Fitting a nanobody to a LysM domain surface

A surface that mixes exposed aromatic rings with charged groups poses a chemical problem: a binder must cover the rings without leaving the charges cut off from water and unpaired. The site considered here, on a LysM domain-containing protein from Micrococcales, has tryptophans, a tyrosine and an arginine on its helices, with an acidic loop alongside. All structures and outcomes below are computed predictions, and none comes from an assay.

The target sequence is: MHPPAPVARLVTGPSAPASTEVVVHRGDSLWTIARRDLGPGATDTEVAAAWPHWYAANRDVIGPDPDLLRPGQRLRAPVGAHP

The starting nanobody is: QVQLVESGGGSVQAGGSLRLSCVASGDTDRIDVVGWFRQAPGKEREGVAALIIVVGETYYADSVKGRFTVSLDNAKNTVYLQMNSLKPEDTALYYCAAWVFEPGRPTPSAGKRYWGQGTQVTVSA

Modelled complex:
Amino acid sequence: MHPPAPVARLVTGPSAPASTEVVVHRGDSLWTIARRDLGPGATDTEVAAAWPHWYAANRDVIGPDPDLLRPGQRLRAPVGAHP
Amino acid sequence: QVQLVESGGGSVQAGGSLRLSCVASGDTDRIDVVGWFRQAPGKEREGVAALIIVVGETYYADSVKGRFTVSLDNAKNTVYLQMNSLKPEDTALYYCAAWVFEPGRPTPSAGKRYWGQGTQVTVSA
């Protein structure tokens, strides 16, 4: 009689790698994208610290105005966006 | 609150150089991004350059890459735009803008944006 092997803990969380892509939807801003990535418990201070890193990682796609996102743009999550 | 004051504009012949300054005052510790914009007569305002302060990275529009440089002097709360090899197409009113975190205020954009009054750059052929 042999006990079943223990199930390895599934790592199912969104520990997103630096290469994870997010598609911009109508009404999105870097603020809303950063908040969504951080999760529902994120404070405004945490979001404020995060959105400039989203801009930096995607500056070539977004351009010189961080407020001008277009639906359909593909943005990459910044390195370290998930602490 | 943040106030921005541009200076350093003027007239110069093509091929010349100018350095613009954007002096920030008020709650300057909360500035996340500073951008330079320009508006020529009869055209829409366009972004020229940006400085992302938290990471020290910059962005330039293709039309100015290699000719314009943004830099920061933290001690003076001043962002500079060095403009070299100027062309008549660079003639415009130049503005700086700052994106500032204001606690307790959710925003649908990248924070509250403040504008300076602008400084005129005129490049003659």
């Amino acid at each position: 009689m042999h006990p079943p092997a223990p199930v390895a803990r599934l790592v199912t969380g969104p520990s997103a790698p630096a290469s994870t892509e997010v598609v911009v939807h109508r009404g999105d801003s870097l603020w809303t994208i950063a908040r969504r990535d951080l999760g529902p418990g994120a404070t405004d201070t945490e979001v404020a610290a995060a959105w400039p890193h989203w801009y930096a990682a995607n500056r070539d796609v977004i351009g010189p105005d961080p407020d001008l996102l277009r639906p359909g743009q593909r943005l990459r999550a910044p390195v370290g966006a998930h602490p | 609150q943040v106030q921005l004051v541009e200076s350093g504009g003027g007239s110069v012949q093509a091929g010349g150089s100018l350095r613009l300054s954007c002096v920030a005052s008020g709650d300057t510790d909360r500035i996340d991004v500073v951008g330079w914009f320009r508006q020529a007569p009869g055209k829409e305002r366009e972004g020229v350059a940006a400085l992302i302060i938290v990471v020290g990275e910059t962005y330039y529009a293709d039309s100015v890459k290699g000719r314009f440089t943004v830099s920061l002097d933290n001690a003076k709360n001043t962002v500079y735009l060095q403009m070299n090899s100027l062309k008549p197409e660079d003639t415009a009113l130049y503005y700086c803008a700052a994106w500032v975190f204001e606690p307790g205020r959710p925003t649908p954009s990248a924070g509250k944006r403040y504008w300076g009054q602008g400084t005129q750059v005129t490049v003659s052929a």

Residues are numbered sequentially along each chain, not by an antibody scheme. At the start, the binder's CDR1 loop lies against target Trp51, Pro52 and Tyr55, CDR2 reaches target Arg59, and CDR3 spans the surface from target Trp31 to Asp67. Each step mutates the binder and is compared with the working design, the best one so far.

Step 1 makes Y59D in CDR2, where the tyrosine rests against target Arg59, Gly63 and Pro64. The mutation is favored by the calculation and enters the working design. The aspartate still touches Arg59 and Gly63 but gives up Pro64, and binder Val54 loses target Pro52. A negative charge near the arginine may account for the gain, although no salt bridge appears between them.

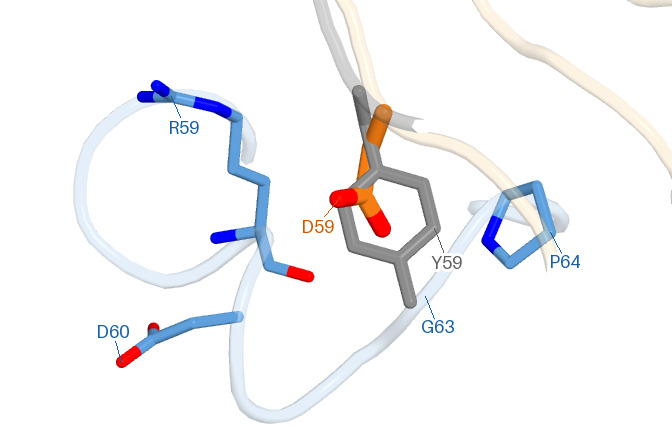
Y59D beside target Arg59, Gly63 and Pro64, with the old side chain in gray, the new one in orange and target residues in blue. These views use one predicted model apiece and draw its polar contacts as dashes; the text counts only contacts that most of the models share.

Step 2 combines A50V + P106L + R113A. Binder Ala50 sits on target Tyr55 and Pro64, binder Pro106 has no lasting contact, and binder Arg113 forms salt bridges with target Asp65 and Asp67. The calculation strongly disfavors the set, which is discarded. Val50 keeps the alanine's partners, while Leu106 and Ala113 make no steady contact. Lost charge pairing or crowding by the branched valine could be responsible, but the effects cannot be separated.

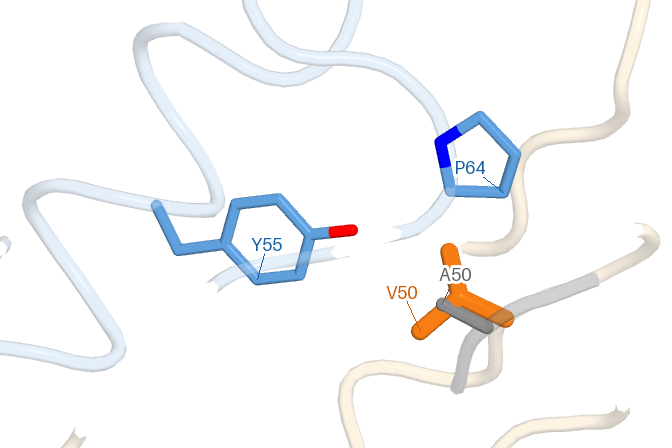
A50V beside target Tyr55 and Pro64.

Step 3 introduces D32L in CDR1, replacing an aspartate that now touches only target Pro52. This change is favored and carried forward. Leucine lies against both Trp51 and Pro52 of the target, and binder Ala110 gains a backbone hydrogen bond to Trp51. These rings probably suit a hydrocarbon side chain better than a carboxylate, which is costly to strip of water.

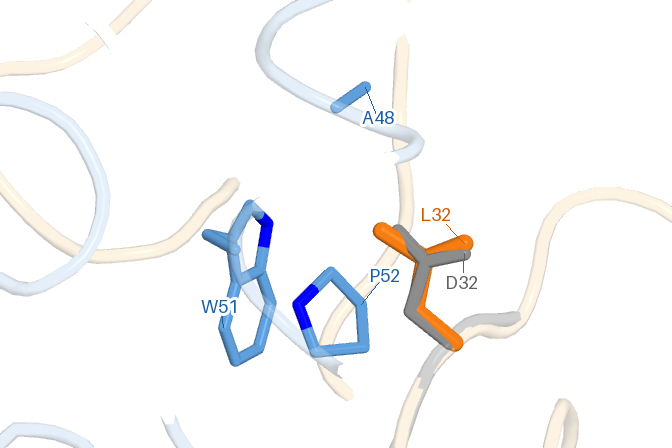
D32L with target Ala48, Trp51 and Pro52.

Step 4 tests P106S, at a CDR3 proline with no stable hold on the target. The calculation is essentially indifferent, and the working design keeps proline. Serine finds no regular partner either, which suggests that this side chain contributes little to the interface.

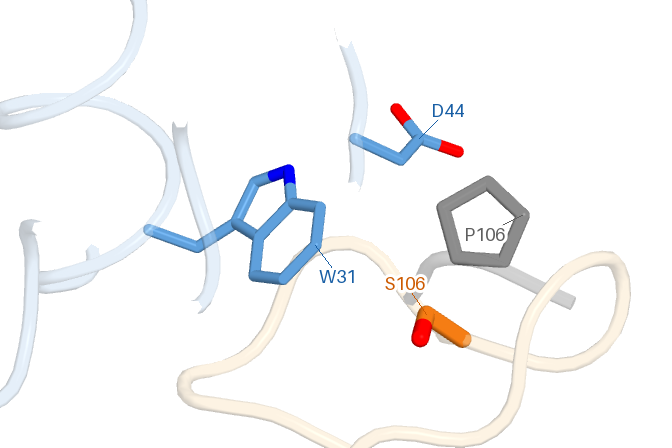
P106S with target Trp31 and Asp44.

Step 5 makes F101W in CDR3, where the phenylalanine nestles among target Trp31, Asp44, Thr45 and Ala48. Tryptophan is disfavored by the calculation and is not kept. It meets the same residues, and binder Thr107 gains contact with Trp31, so the contacts alone do not explain the loss. The larger ring may fit the space less comfortably.

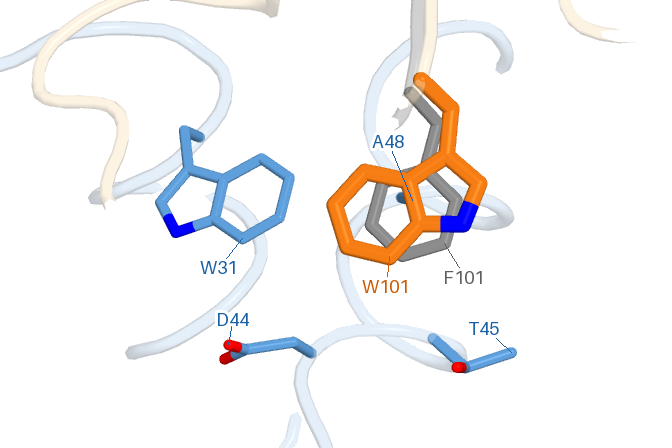
F101W among target Trp31, Asp44, Thr45 and Ala48.

Step 6 replaces the same phenylalanine, with the same neighbors, through F101I. The calculation disfavors the mutation, so phenylalanine stays. Isoleucine reaches only target Ala48. Elsewhere, binder Pro106 meets target Trp31 and binder Arg113 loses its salt bridge to target Asp65. A short, branched side chain seems unable to cover the area spanned by the flat ring.

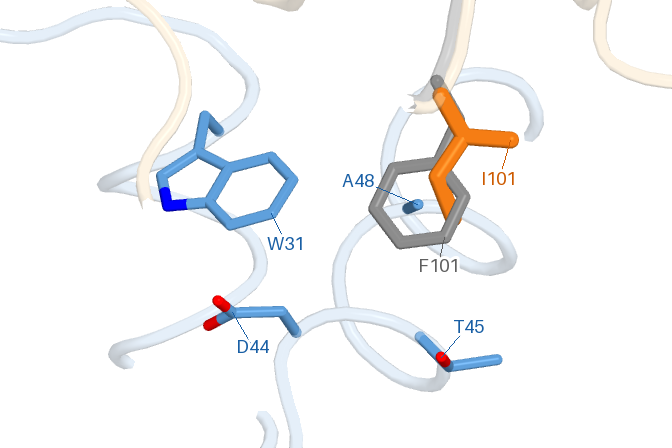
F101I among target Trp31, Asp44, Thr45 and Ala48.

Step 7 applies V54I + W99F + A110L. Binder Val54 touches target His53, and binder Trp99 lies on target Trp51, Pro66 and Asp67, hydrogen bonding to the aspartate. Binder Ala110 rests on Trp51 and makes backbone hydrogen bonds to it and to Asp67. The combination is heavily disfavored and dropped. Ile54 only grazes the target, Phe99 lacks the ring NH needed for the hydrogen bond, and Leu110 touches more residues but loses the backbone bonds. Weaker polar anchoring is a plausible cause, though no single mutation can be blamed.

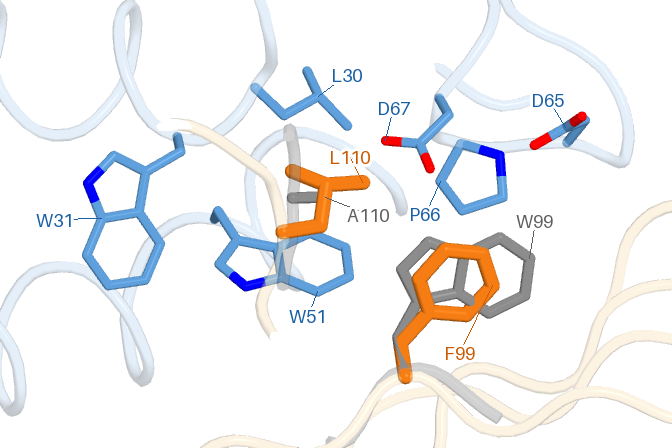
W99F and A110L with target Leu30, Trp31, Trp51, Pro66 and Asp67.

Step 8 brings together V54G + P108W + S109R. Beforehand, binder Val54 contacts target His53, the backbone of binder Pro108 hydrogen bonds to target Ser29, and binder Ser109 skims target Ser29, Trp31 and Asp67. The calculation favors this variant, and all three mutations join the working design. Arg109 makes a backbone hydrogen bond to Ser29 and a salt bridge with Asp67, whereas Trp108 only brushes the target and Gly54 has no steady contact.

Nearby, binder Leu32 gains target Ala48, binder Val55 gains target His53 and binder Arg105 gains target Trp31, while binder Arg113 loses its salt bridges. The new arginine and the broader packing may outweigh that loss, but the credit belongs to the group.

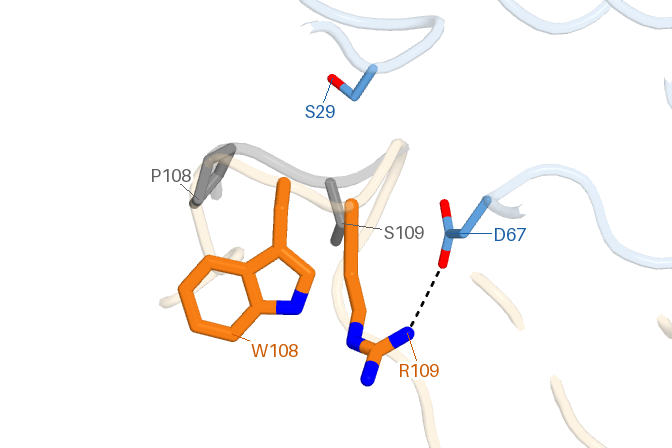
P108W and S109R beside target Ser29 and Asp67.

Step 9 tries F101L on the phenylalanine that still spans target Trp31, Asp44, Thr45 and Ala48. Leucine is strongly disfavored by the calculation and set aside. Like isoleucine, it retains only Ala48, and binder Arg109 also loses its backbone bond to target Ser29. Hydrophobicity alone appears insufficient here, and the three replacements together point to a need for the size and shape of a phenyl ring.

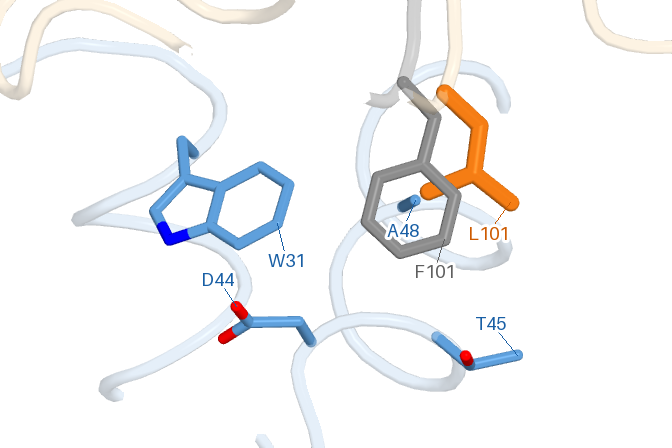
F101L among target Trp31, Asp44, Thr45 and Ala48.

Step 10 makes V33R + V55L + R113Q. Binder Val33 lies against target Trp51 and Tyr55, binder Val55 touches target His53, and binder Arg113 now only grazes target Asp67. The calculation disfavors the set by a wide margin, and it is not adopted. The variant cannot be placed reliably on the target, so its contacts are unknown. Forcing a long, charged arginine into a valine's place between aromatic rings is one possible cause, but it is not tested alone.

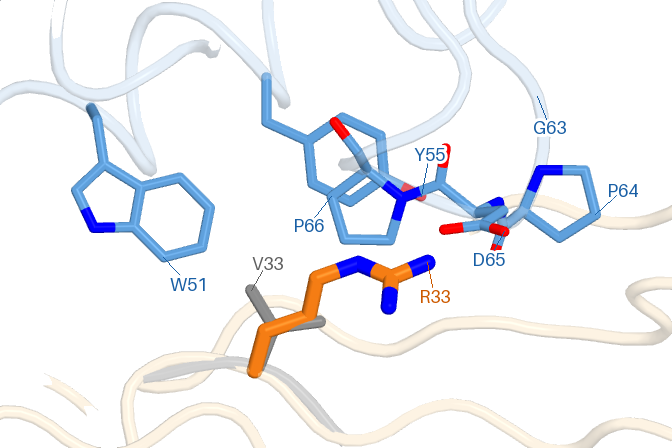
V33R, overlaid on the earlier design's pose, with target Trp51, Tyr55 and the loop from Gly63 to Pro66.

Step 11 examines R109Q. The arginine pairs with target Asp67, and its backbone hydrogen bonds to target Ser29. The result is neither favored nor disfavored to any clear degree, and arginine remains. Glutamine touches Asp67 without either polar interaction, while binder Arg113 recovers a salt bridge to that aspartate. One arginine may stand in for the other, so Arg109 by itself is unlikely to explain the gain in step 8.

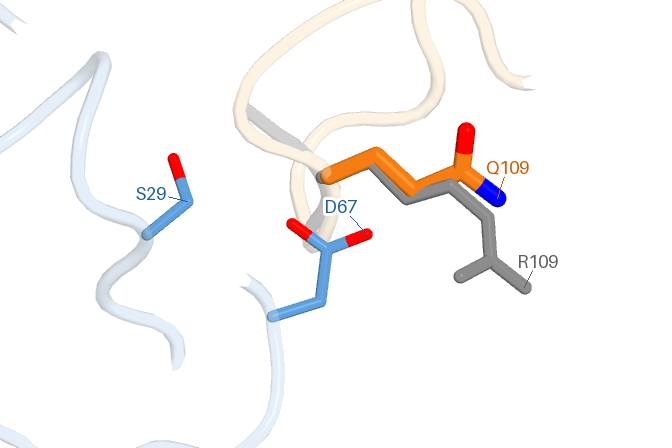
R109Q beside target Ser29 and Asp67.

Step 12 combines L32F + F101L + G111Y. Binder Leu32 covers target Ala48, Trp51 and Pro52, binder Phe101 occupies its patch beside target Trp31, and binder Gly111 scarcely reaches Trp51. This variant is strongly disfavored and abandoned. It yields no trustworthy arrangement of the complex from which to read contacts. F101L is already very costly alone, so little can be concluded about the two added aromatic rings.

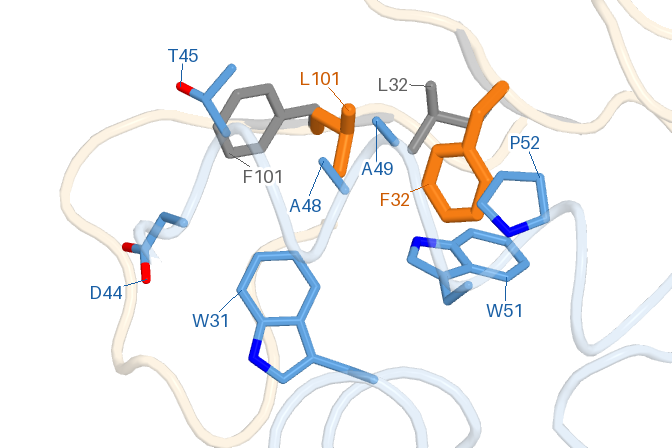
L32F and F101L, overlaid on the earlier design's pose, with target Trp31, Ala48, Trp51 and Pro52.

Step 13 exchanges a hydroxyl for a methyl group through T58V, at a CDR2 threonine whose backbone hydrogen bonds to target Arg59. The calculation strongly disfavors the exchange, and threonine is retained. Valine makes only marginal contact with Arg59, the hydrogen bond is gone, and contacts in CDR3 rearrange. Since valine has the same backbone groups, the threonine side chain probably acts indirectly, by holding the backbone in position.

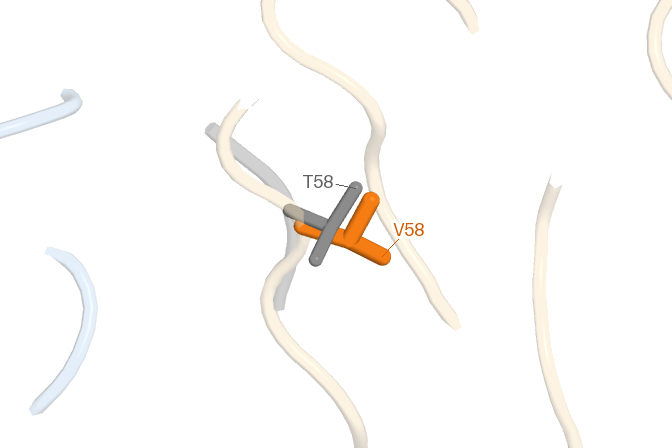
T58V in the binder, with no target residue near enough to be drawn.

Step 14 takes A110L by itself. The alanine sits on target Trp51, with backbone hydrogen bonds to that residue and target Asp67. The mutation is heavily disfavored by the calculation and left out. Leucine spreads over target Leu30, Trp31, Trp51, Pro66 and Asp67, and binder Arg113 regains its salt bridges. However, the backbone bond to Asp67 disappears, binder Leu32 leaves target Ala48 and Pro52, and binder Arg105 leaves Trp31. The extra bulk likely wedges the surfaces out of register, so more contact at one position can mean a poorer overall fit.

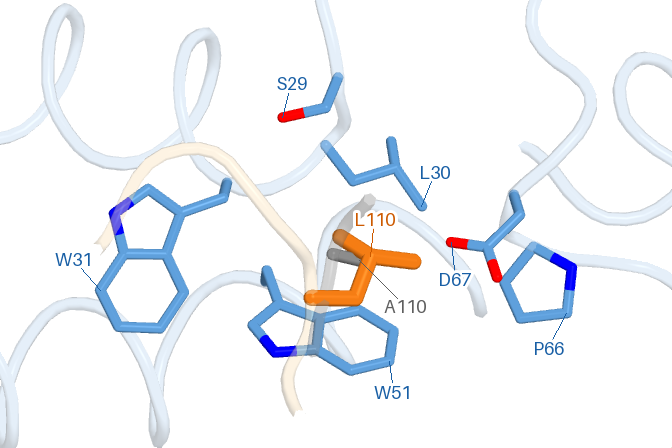
A110L with target Leu30, Trp31, Trp51, Pro66 and Asp67.

Step 15 makes V55W in CDR2, where the valine touches target His53. Tryptophan is strongly disfavored, leaving the working design unchanged. It keeps His53 and adds target Ala56, but binder Ile52 loses target Pro52. The large ring may displace its neighbor from the helix, although so modest a change in contacts does not fully explain the size of the penalty.

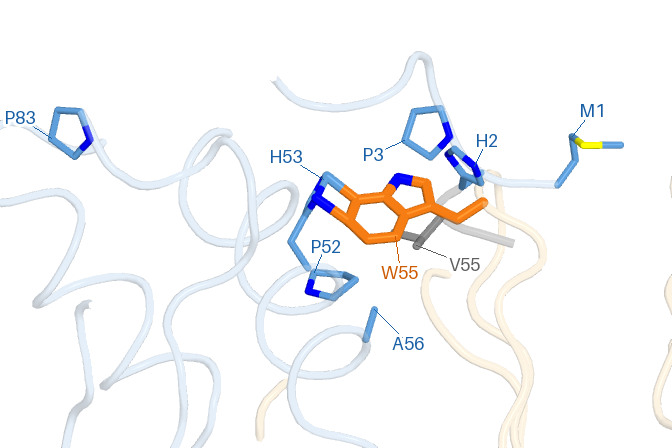
V55W with target Pro52, His53 and Ala56.

Step 16 tests L32H at the leucine covering target Ala48, Trp51 and Pro52. The calculation disfavors histidine, and leucine stays. Histidine touches Ala48 and Pro52 and hydrogen bonds to the Ala48 backbone, but it no longer meets Trp51. Together with step 3, this suggests that nonpolar coverage of the tryptophan is worth more here than an added polar interaction.

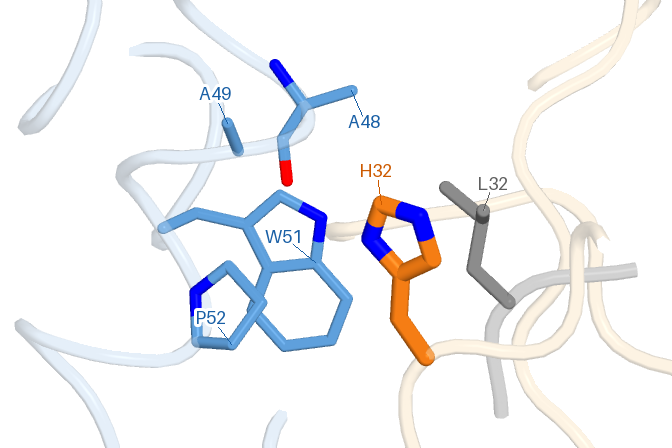
L32H with target Ala48, Trp51 and Pro52.

Step 17 reverses a charge in CDR3 with R105D, where the arginine lies against target Trp31. The reversal is strongly disfavored by the calculation and is not kept. Aspartate makes no lasting contact. Binder Trp108 and Arg109 now touch Trp31, and Arg109 loses its backbone bond to target Ser29 and its packing against target Asp67. A long cationic side chain suits an aromatic face, and removing it probably lets the loop settle less favorably.

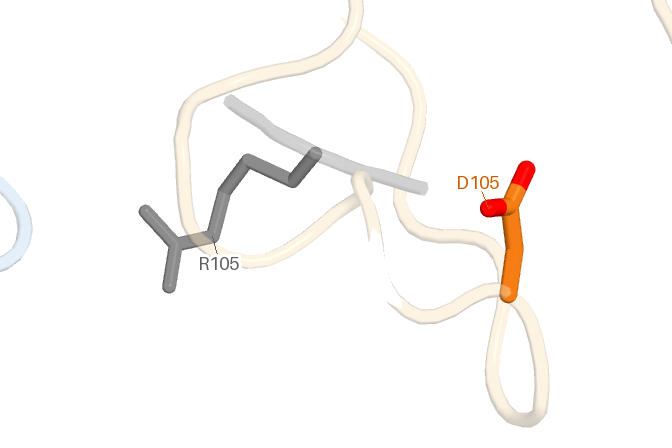
R105D, with the earlier binder overlaid on the new pose and no target residue near enough to be drawn.

The best design overall is the one formed in step 8, carrying D32L + V54G + Y59D + P108W + S109R. It is strongly favored over the starting nanobody, and its interface is predicted with confidence.

Its sequence is: QVQLVESGGGSVQAGGSLRLSCVASGDTDRILVVGWFRQAPGKEREGVAALIIGVGETDYADSVKGRFTVSLDNAKNTVYLQMNSLKPEDTALYYCAAWVFEPGRPTWRAGKRYWGQGTQVTVSA

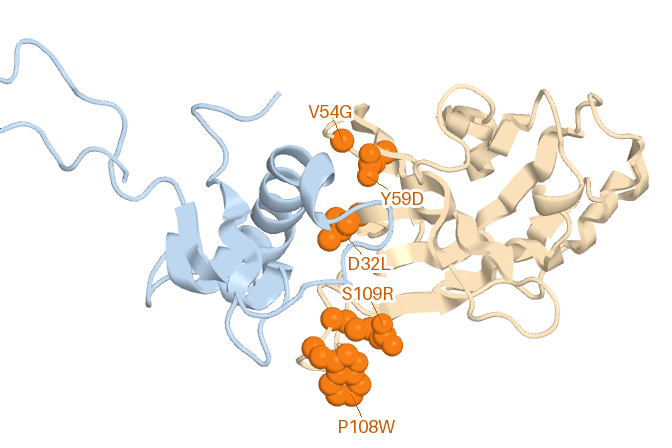
The final complex, with the target in pale blue, the binder in pale orange and side chains that differ from the start as orange spheres.

The predictions favor a binder that covers the target's helices with closely fitted nonpolar side chains. Binder position 32 does better with leucine than with aspartate or histidine against target Trp51 and Pro52. Position 101 prefers phenylalanine beside target Trp31, and position 110 prefers a small alanine whose backbone can reach target Asp67. Binder Val33, Ala50, Ile52 and Trp99 complete the modelled core around target Trp51 and Tyr55, although none is tested alone.

Around that core, the predictions favor binder Thr58 and Asp59 near target Arg59, which also pairs with binder Glu57, and they favor binder Arg105 against target Trp31. Target Asp67 appears able to take its arginine partner from binder position 109 or 113, and position 106 tolerates serine. The changes to avoid are leucine at 110, tryptophan at 55, an aliphatic chain or larger ring at 101, a polar residue at 32, valine at 58 and an acid at 105. On this surface, extra contacts from a bulkier side chain are not enough to improve predicted binding when they disturb the existing fit.